The target is an anti-sigma factor antagonist from Bacillales.

Target sequence: MEQKTAALQVTEKDSYVILGFSGHLQYGSMEELKKRLQSILQKEDSSFILDMSKVQNIDSTGFGLIVNFAKKVSLKKEKIVIIIVDDFVRKLFSISQCDRIFPIVDSEAAAFKMLQHHVETELTVDEY

Starting nanobody (VHH), numbered sequentially along the chain, as is the target: EVQLVESGGGLVQAGGSLRLSCVASGITIGGGFMAWYRQPPGNERDWVATILFGDASYADSVKGRFTVSRDNAKNTLYLQMNSLEPEDTATYYCWDLDGRIWGQGTLVTVSS

Every structure and binding outcome described here is a computed prediction, and none is a measurement.

Trial 1. Mutant: L97F; predicted classification: affinity-reducing. In the starting design, L97 of the binder's CDR3 rests against target D59, F88 and L92. With phenylalanine there, the complex has no reliable placement. The side chain is still hydrophobic, so the likely difficulty is fitting a larger, rigid ring where leucine sits. The starting design remains the running best.

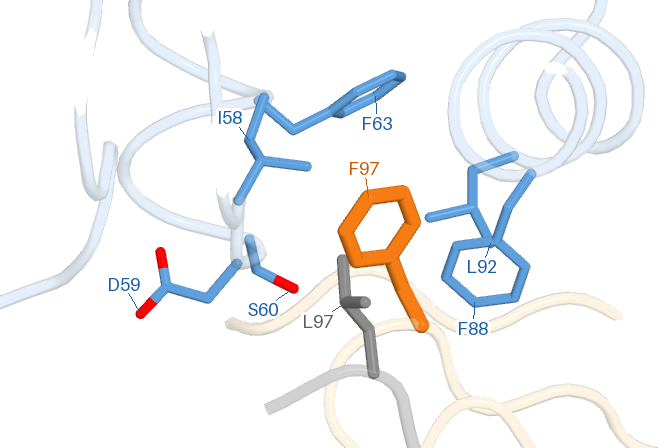
L97F near target D59, F88 and L92, with the old side chain in gray, the new one in orange and target residues in blue. These views use one predicted model apiece and draw its polar contacts as dashes; the text follows the consensus of the predictions, so the two can differ.

Trial 2. The L97R variant is predicted to underperform the running best in binding. Again the binding geometry is uncertain. Arginine could in principle pair with target D59, but it also brings a charge toward nonpolar F88 and L92, which probably costs more than such a pairing offers. Leucine stays.

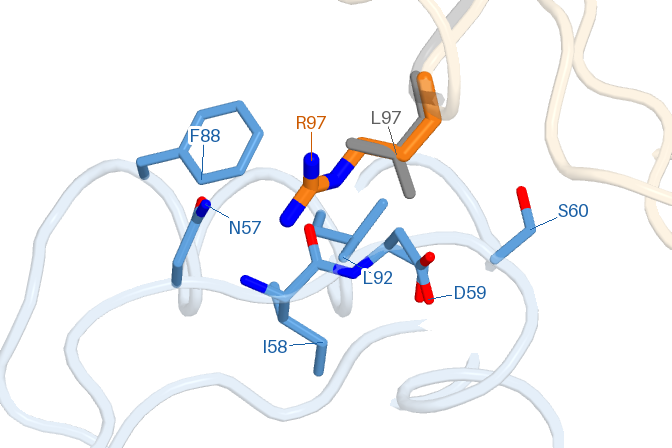
L97R, laid onto the earlier design's pose, near target D59, F88 and L92.

Trial 3. Computed for T28S: tighter binding to the target. This CDR1 position makes no lasting contact with the target as either threonine or serine. Elsewhere, binder L97 gains contact with target S60, while binder L52 loses its packing against target F63. Removing a methyl group may let the loop settle differently, but the contacts do not explain the gain. T28S is carried forward as the running best.

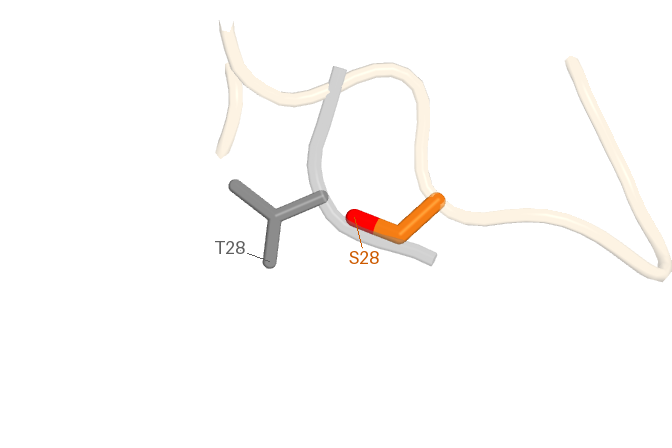
T28S, with no target residue close enough to be drawn.

Trial 4. Mutant: L97F, now on the T28S background; predicted classification: affinity-reducing. Binder L97 here lies against target D59, S60, F63, F88 and L92. Even with aromatic neighbors available, phenylalanine yields no dependable arrangement of the complex. The repeat supports the idea that shape matters at this position, and the mutation is dropped.

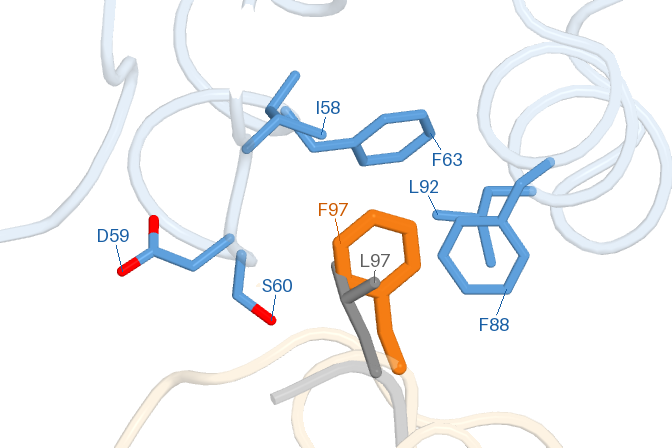
L97F near target D59, S60, F63, F88 and L92.

Trial 5. The L97N variant is predicted to bind far more weakly than the running best. Asparagine is close to leucine in size, but puts a polar amide where hydrocarbon met target F63, F88 and L92, and the binder's position becomes unclear. Those side chains offer an amide little to replace the hydrogen bonds it makes with water, which may explain the drop. Leucine is retained.

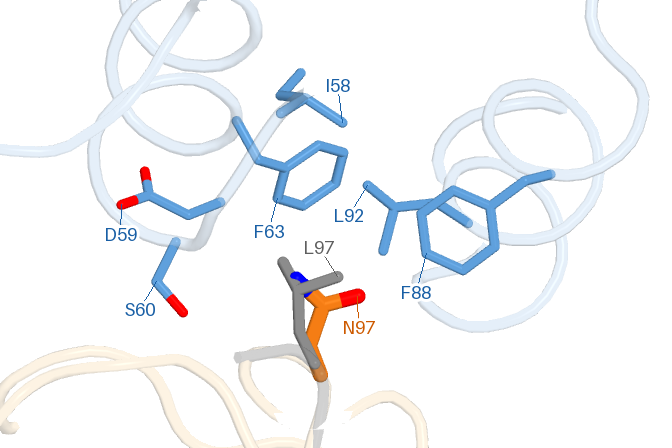
L97N, laid onto the earlier design's pose, near target F63, F88 and L92.

Trial 6. Computed for L97D: much weaker binding to the target. No well-defined complex emerges. Aspartate plausibly pays twice, by burying a charge against the nonpolar patch that leucine covered and by approaching the negative charge of target D59. The running best is unchanged.

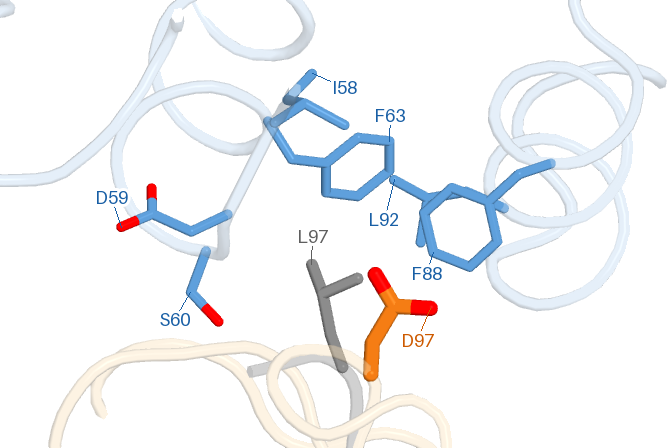
L97D, laid onto the earlier design's pose, near target D59, F88 and L92.

Trial 7. Mutant: L97M; predicted classification: affinity-reducing. Methionine does give a defined complex. It keeps leucine's contacts with target D59, S60, F63 and L92, but exchanges F88 for I58, and binder F33 loses its contact with target L92. A flexible hydrophobic chain seems able to occupy the site without filling it as well as branched leucine. The mutation is not kept.

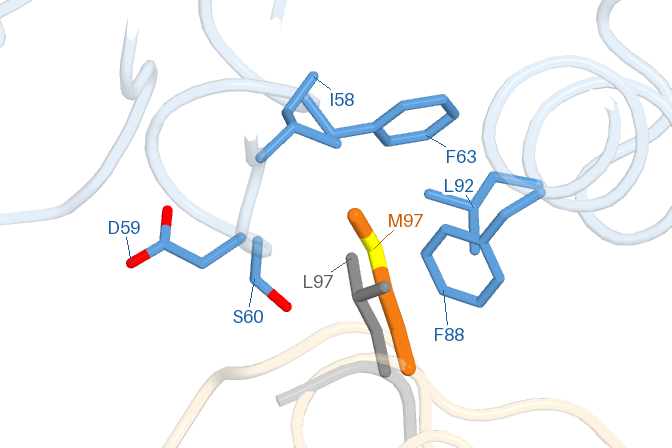
L97M near target I58, D59, S60, F63, F88 and L92.

Trial 8. The R100V variant is predicted to fall far short of the running best in binding. Binder R100, in CDR3, hydrogen-bonds to N57 and the backbone of I58 in a target loop, and also leans against target F88. Valine has neither the reach nor the side-chain donors for those bonds, and the binder finds no convincing position. Arginine stays.

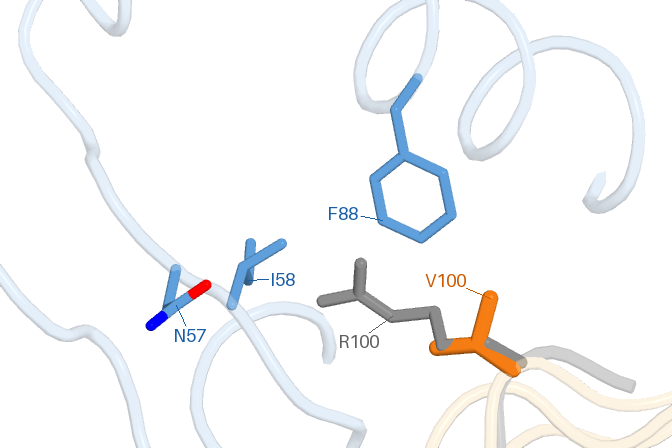
Binder mutation R100V near target N57, I58 and F88.

Trial 9. Computed for R100M: much weaker binding to the target. Methionine retains much of arginine's length and could in principle still reach target F88, yet the complex is again poorly defined. This points to the guanidinium group, with its hydrogen bonds to target N57 and I58, as the important part. The mutation is discarded.

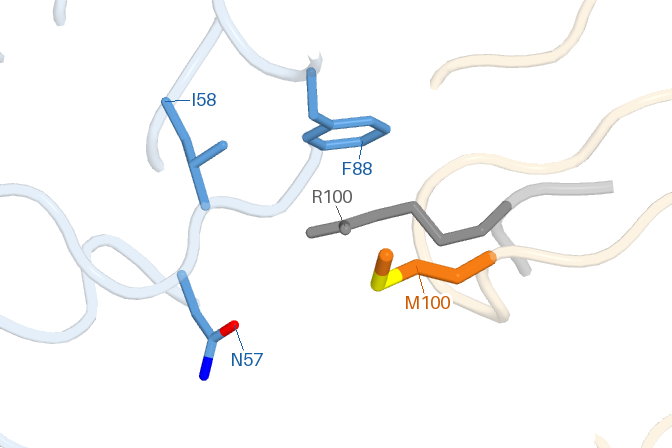
Binder mutation R100M near target N57, I58 and F88.

Trial 10. Mutant: R100I; predicted classification: strongly affinity-reducing. Isoleucine likewise cannot supply the bonds to target N57 and I58, and it leaves the docking uncertain. Valine, methionine and isoleucine together suggest that hydrophobic bulk is no substitute for a long hydrogen-bond donor here. The T28S design remains the running best.

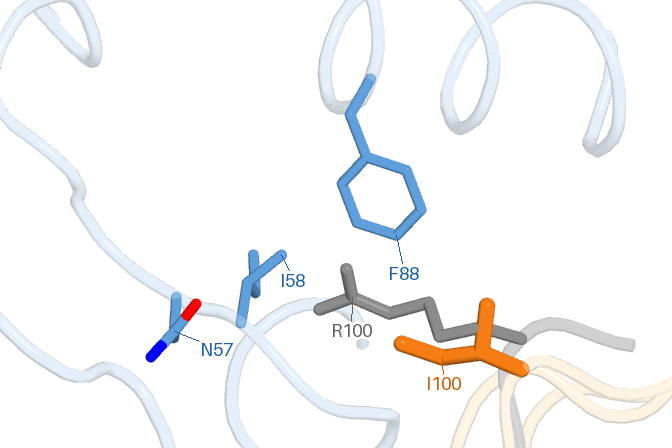
Binder mutation R100I near target N57, I58 and F88.

Trial 11. The G32R/L52K/F53Q variant is predicted to underperform the running best by a wide margin in binding. Beforehand, all three binder residues only graze the target: G32 in CDR1 at S60, L52 in CDR2 at S60, F63 and G64, and its neighbor F53 at S60 and T61. Afterward, no trustworthy binding geometry remains. Replacing two hydrophobic side chains with charged or polar ones beside this target helix could be costly, but the effect cannot be assigned to any one mutation. None is carried forward.

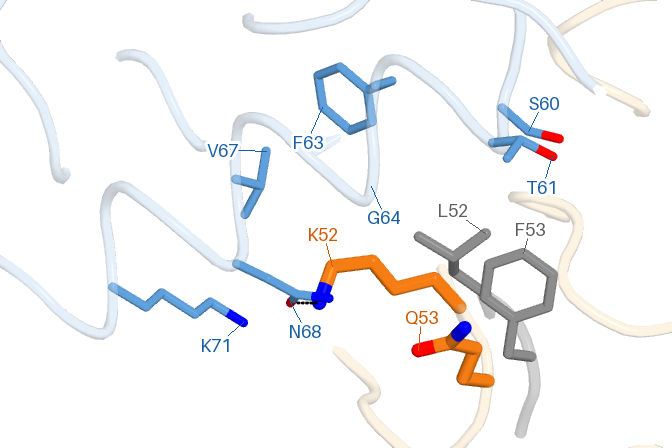
L52K and F53Q near target S60, T61, F63 and G64.

Trial 12. Computed for G32K: much tighter binding to the target. Lysine, like the glycine it replaces, only brushes target S60, and the contact changes appear elsewhere. Binder F33 now presses against target S60, framework W47 meets target I95, and T50 in CDR2 hydrogen-bonds to the I95 backbone. Binder Y37 and W95 lose contact with target I95, and binder L97 with target S60.

The gain therefore looks indirect, perhaps because replacing a flexible glycine restrains CDR1 and reseats the binder. The result also makes positions 52 and 53 the likelier source of trouble in trial 11, although arginine at 32 is not tested alone. The T28S/G32K design becomes the running best.

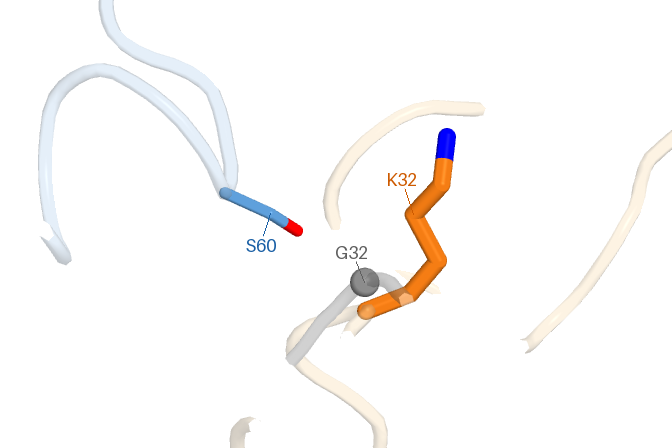
G32K near target S60.

Trial 13. Mutant: L52I; predicted classification: strongly affinity-reducing. In the new running best, binder L52 sits against target F63, and isoleucine keeps that contact. The contacts thus do not account for so large a loss. Moving the side-chain branch closer to the backbone might strain CDR2 or alter the fit. Leucine is kept.

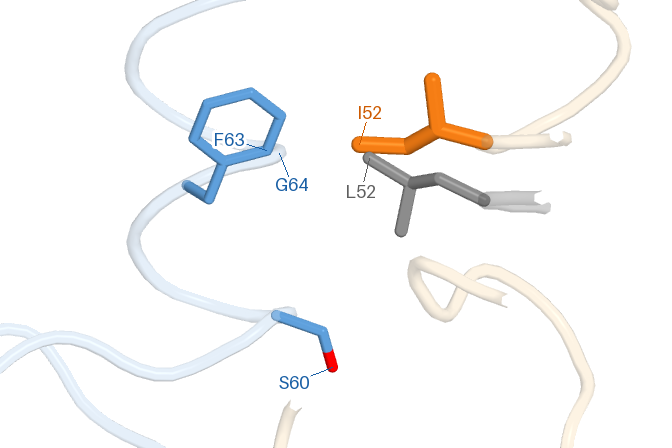
L52I near target S60, F63 and G64.

Trial 14. The F33W variant is predicted to bind far less well than the running best. Binder F33, in CDR1, hydrogen-bonds through its backbone to target S60, and nestles among the target's helical residues S60, F63, L92, I95 and S96. With tryptophan, the complex cannot be placed reliably. A site that surrounds phenylalanine so closely probably lacks room for the larger indole. Phenylalanine stays.

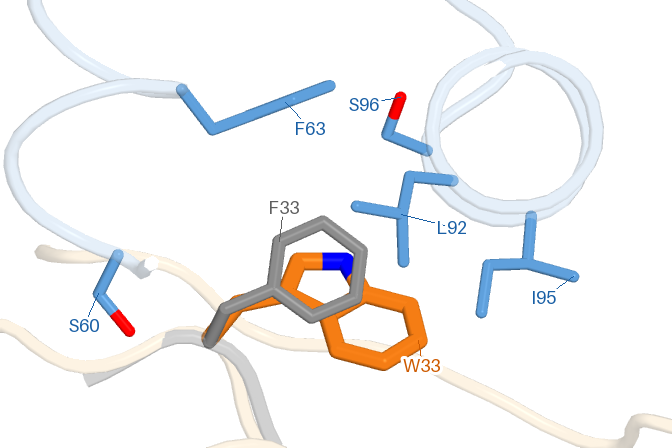
F33W, laid onto the earlier design's pose, near target S60, F63, L92, I95 and S96.

Trial 15. Computed for L97R, now on the T28S/G32K background: much weaker binding to the target. Binder L97 here contacts target D59, F88 and L92, and arginine once more leaves the binding mode unresolved. The reseated interface appears no more welcoming to a charge at this position than the original one. The running best stands.

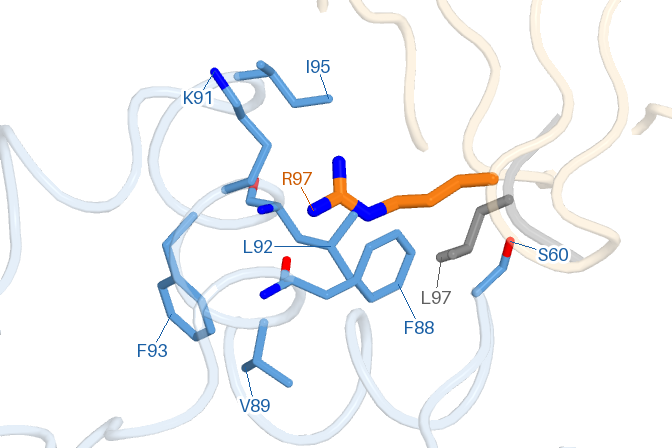
L97R, laid onto the earlier design's pose, near target S60, F88, K91 and L92.

Trial 16. Mutant: S57G; predicted classification: roughly affinity-neutral. Binder S57, in CDR2, hydrogen-bonds to the backbone of target S96 and lies against target S96 and Q97. Glycine keeps only a faint contact with Q97. The lost bond seems to be worth little, perhaps because water can serve as a partner just as well. With no clear gain, serine is retained.

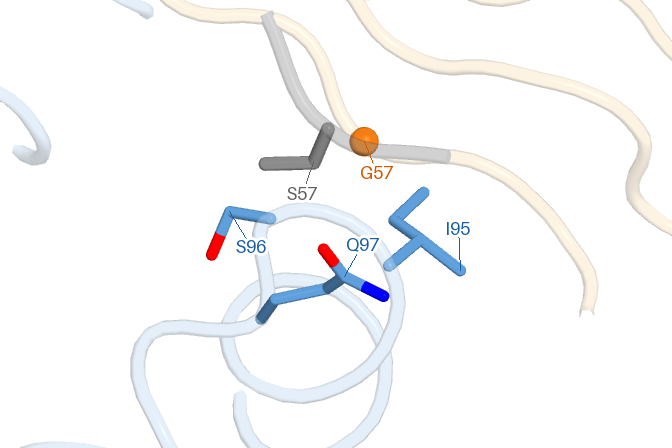
Binder mutation S57G near target I95, S96 and Q97.

Trial 17. The G30S/D55H/G99H variant is predicted to outperform the running best in binding. Binder positions 30 in CDR1 and 99 in CDR3 have no persistent target contact before or after. In CDR2, D55 forms a salt bridge with target K71, which histidine gives up without finding a steady partner. Meanwhile, the hydrogen bond from binder S57 shifts from the backbone of target S96 to that of I95.

The salt bridge is evidently dispensable in this combination. Replacing two glycines may stiffen the loops, but the contacts offer no clear cause and no single mutation can take the credit. All three are carried into the running best.

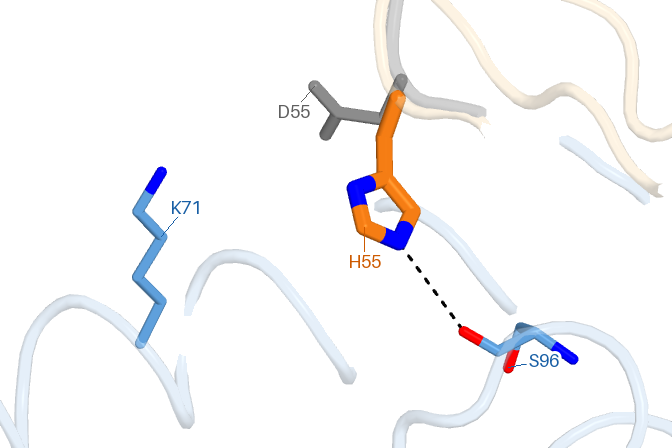
D55H near target K71 and S96.

Trial 18. Computed for D98S: much weaker binding to the target. Binder D98, in CDR3, hydrogen-bonds to both the backbone and the side chain of target S60, while lying against the like-charged target D59. Serine would relieve that repulsion, yet it gives no settled complex. The carboxylate's bonds to S60 probably outweigh the charge penalty, and a shorter hydroxyl side chain seems unable to reproduce them. Aspartate stays.

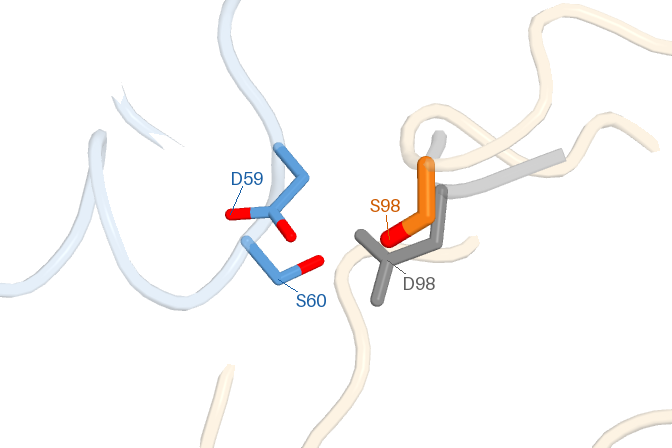
D98S near target D59 and S60.

The overall best design is T28S/G30S/G32K/D55H/G99H, from trial 17. It is predicted to bind far better than the starting design, and its interface is modelled with confidence.

Final sequence: EVQLVESGGGLVQAGGSLRLSCVASGISISGKFMAWYRQPPGNERDWVATILFGHASYADSVKGRFTVSRDNAKNTLYLQMNSLEPEDTATYYCWDLDHRIWGQGTLVTVSS

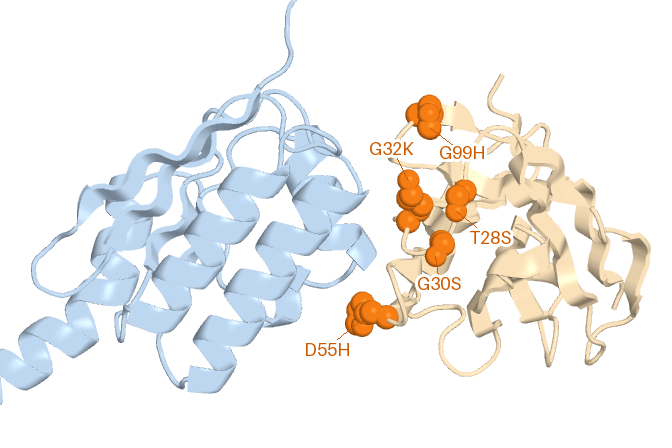
The whole final complex, with the target in pale blue, the binder in pale orange and the side chains that differ from the start as orange spheres.

For this target, the predictions favor closely fitted nonpolar side chains over the helical patch formed by its F63, F88, L92 and I95. On the binder, that means phenylalanine at 33 and leucine at 52 and 97, supported by W47 against target I95 and W95 against target F88 and L92. Hydrophobicity alone appears insufficient, since tryptophan at 33, isoleucine at 52, and phenylalanine or methionine at 97 all lower predicted binding. The polar and charged residues tried at 97 are also best avoided.

Beside that patch, the predictions favor specific hydrogen bonds to the target stretch from N57 to S60. Binder D98 supplies a carboxylate for S60 despite the nearby D59, and binder R100 supplies a long donor for N57 and the I58 backbone. Serine at 98 and hydrophobic residues at 100 are strongly disfavored.

The remaining polar contacts are less well established. Binder T50 and S57 bond to the backbone of target I95, the backbone of binder Y58 bonds to target Q97, and binder D60 forms a salt bridge with the target's own R100, which also lies near the like-charged binder K63. Of these binder positions only 57 is tested, and it tolerates glycine. The salt bridge to target K71 can also be spared in the final combination. Overall, the predictions favor preserving the central contact residues and varying the loop positions around them, with serine at 28 and especially lysine at 32 improving modelled binding despite little or no direct contact.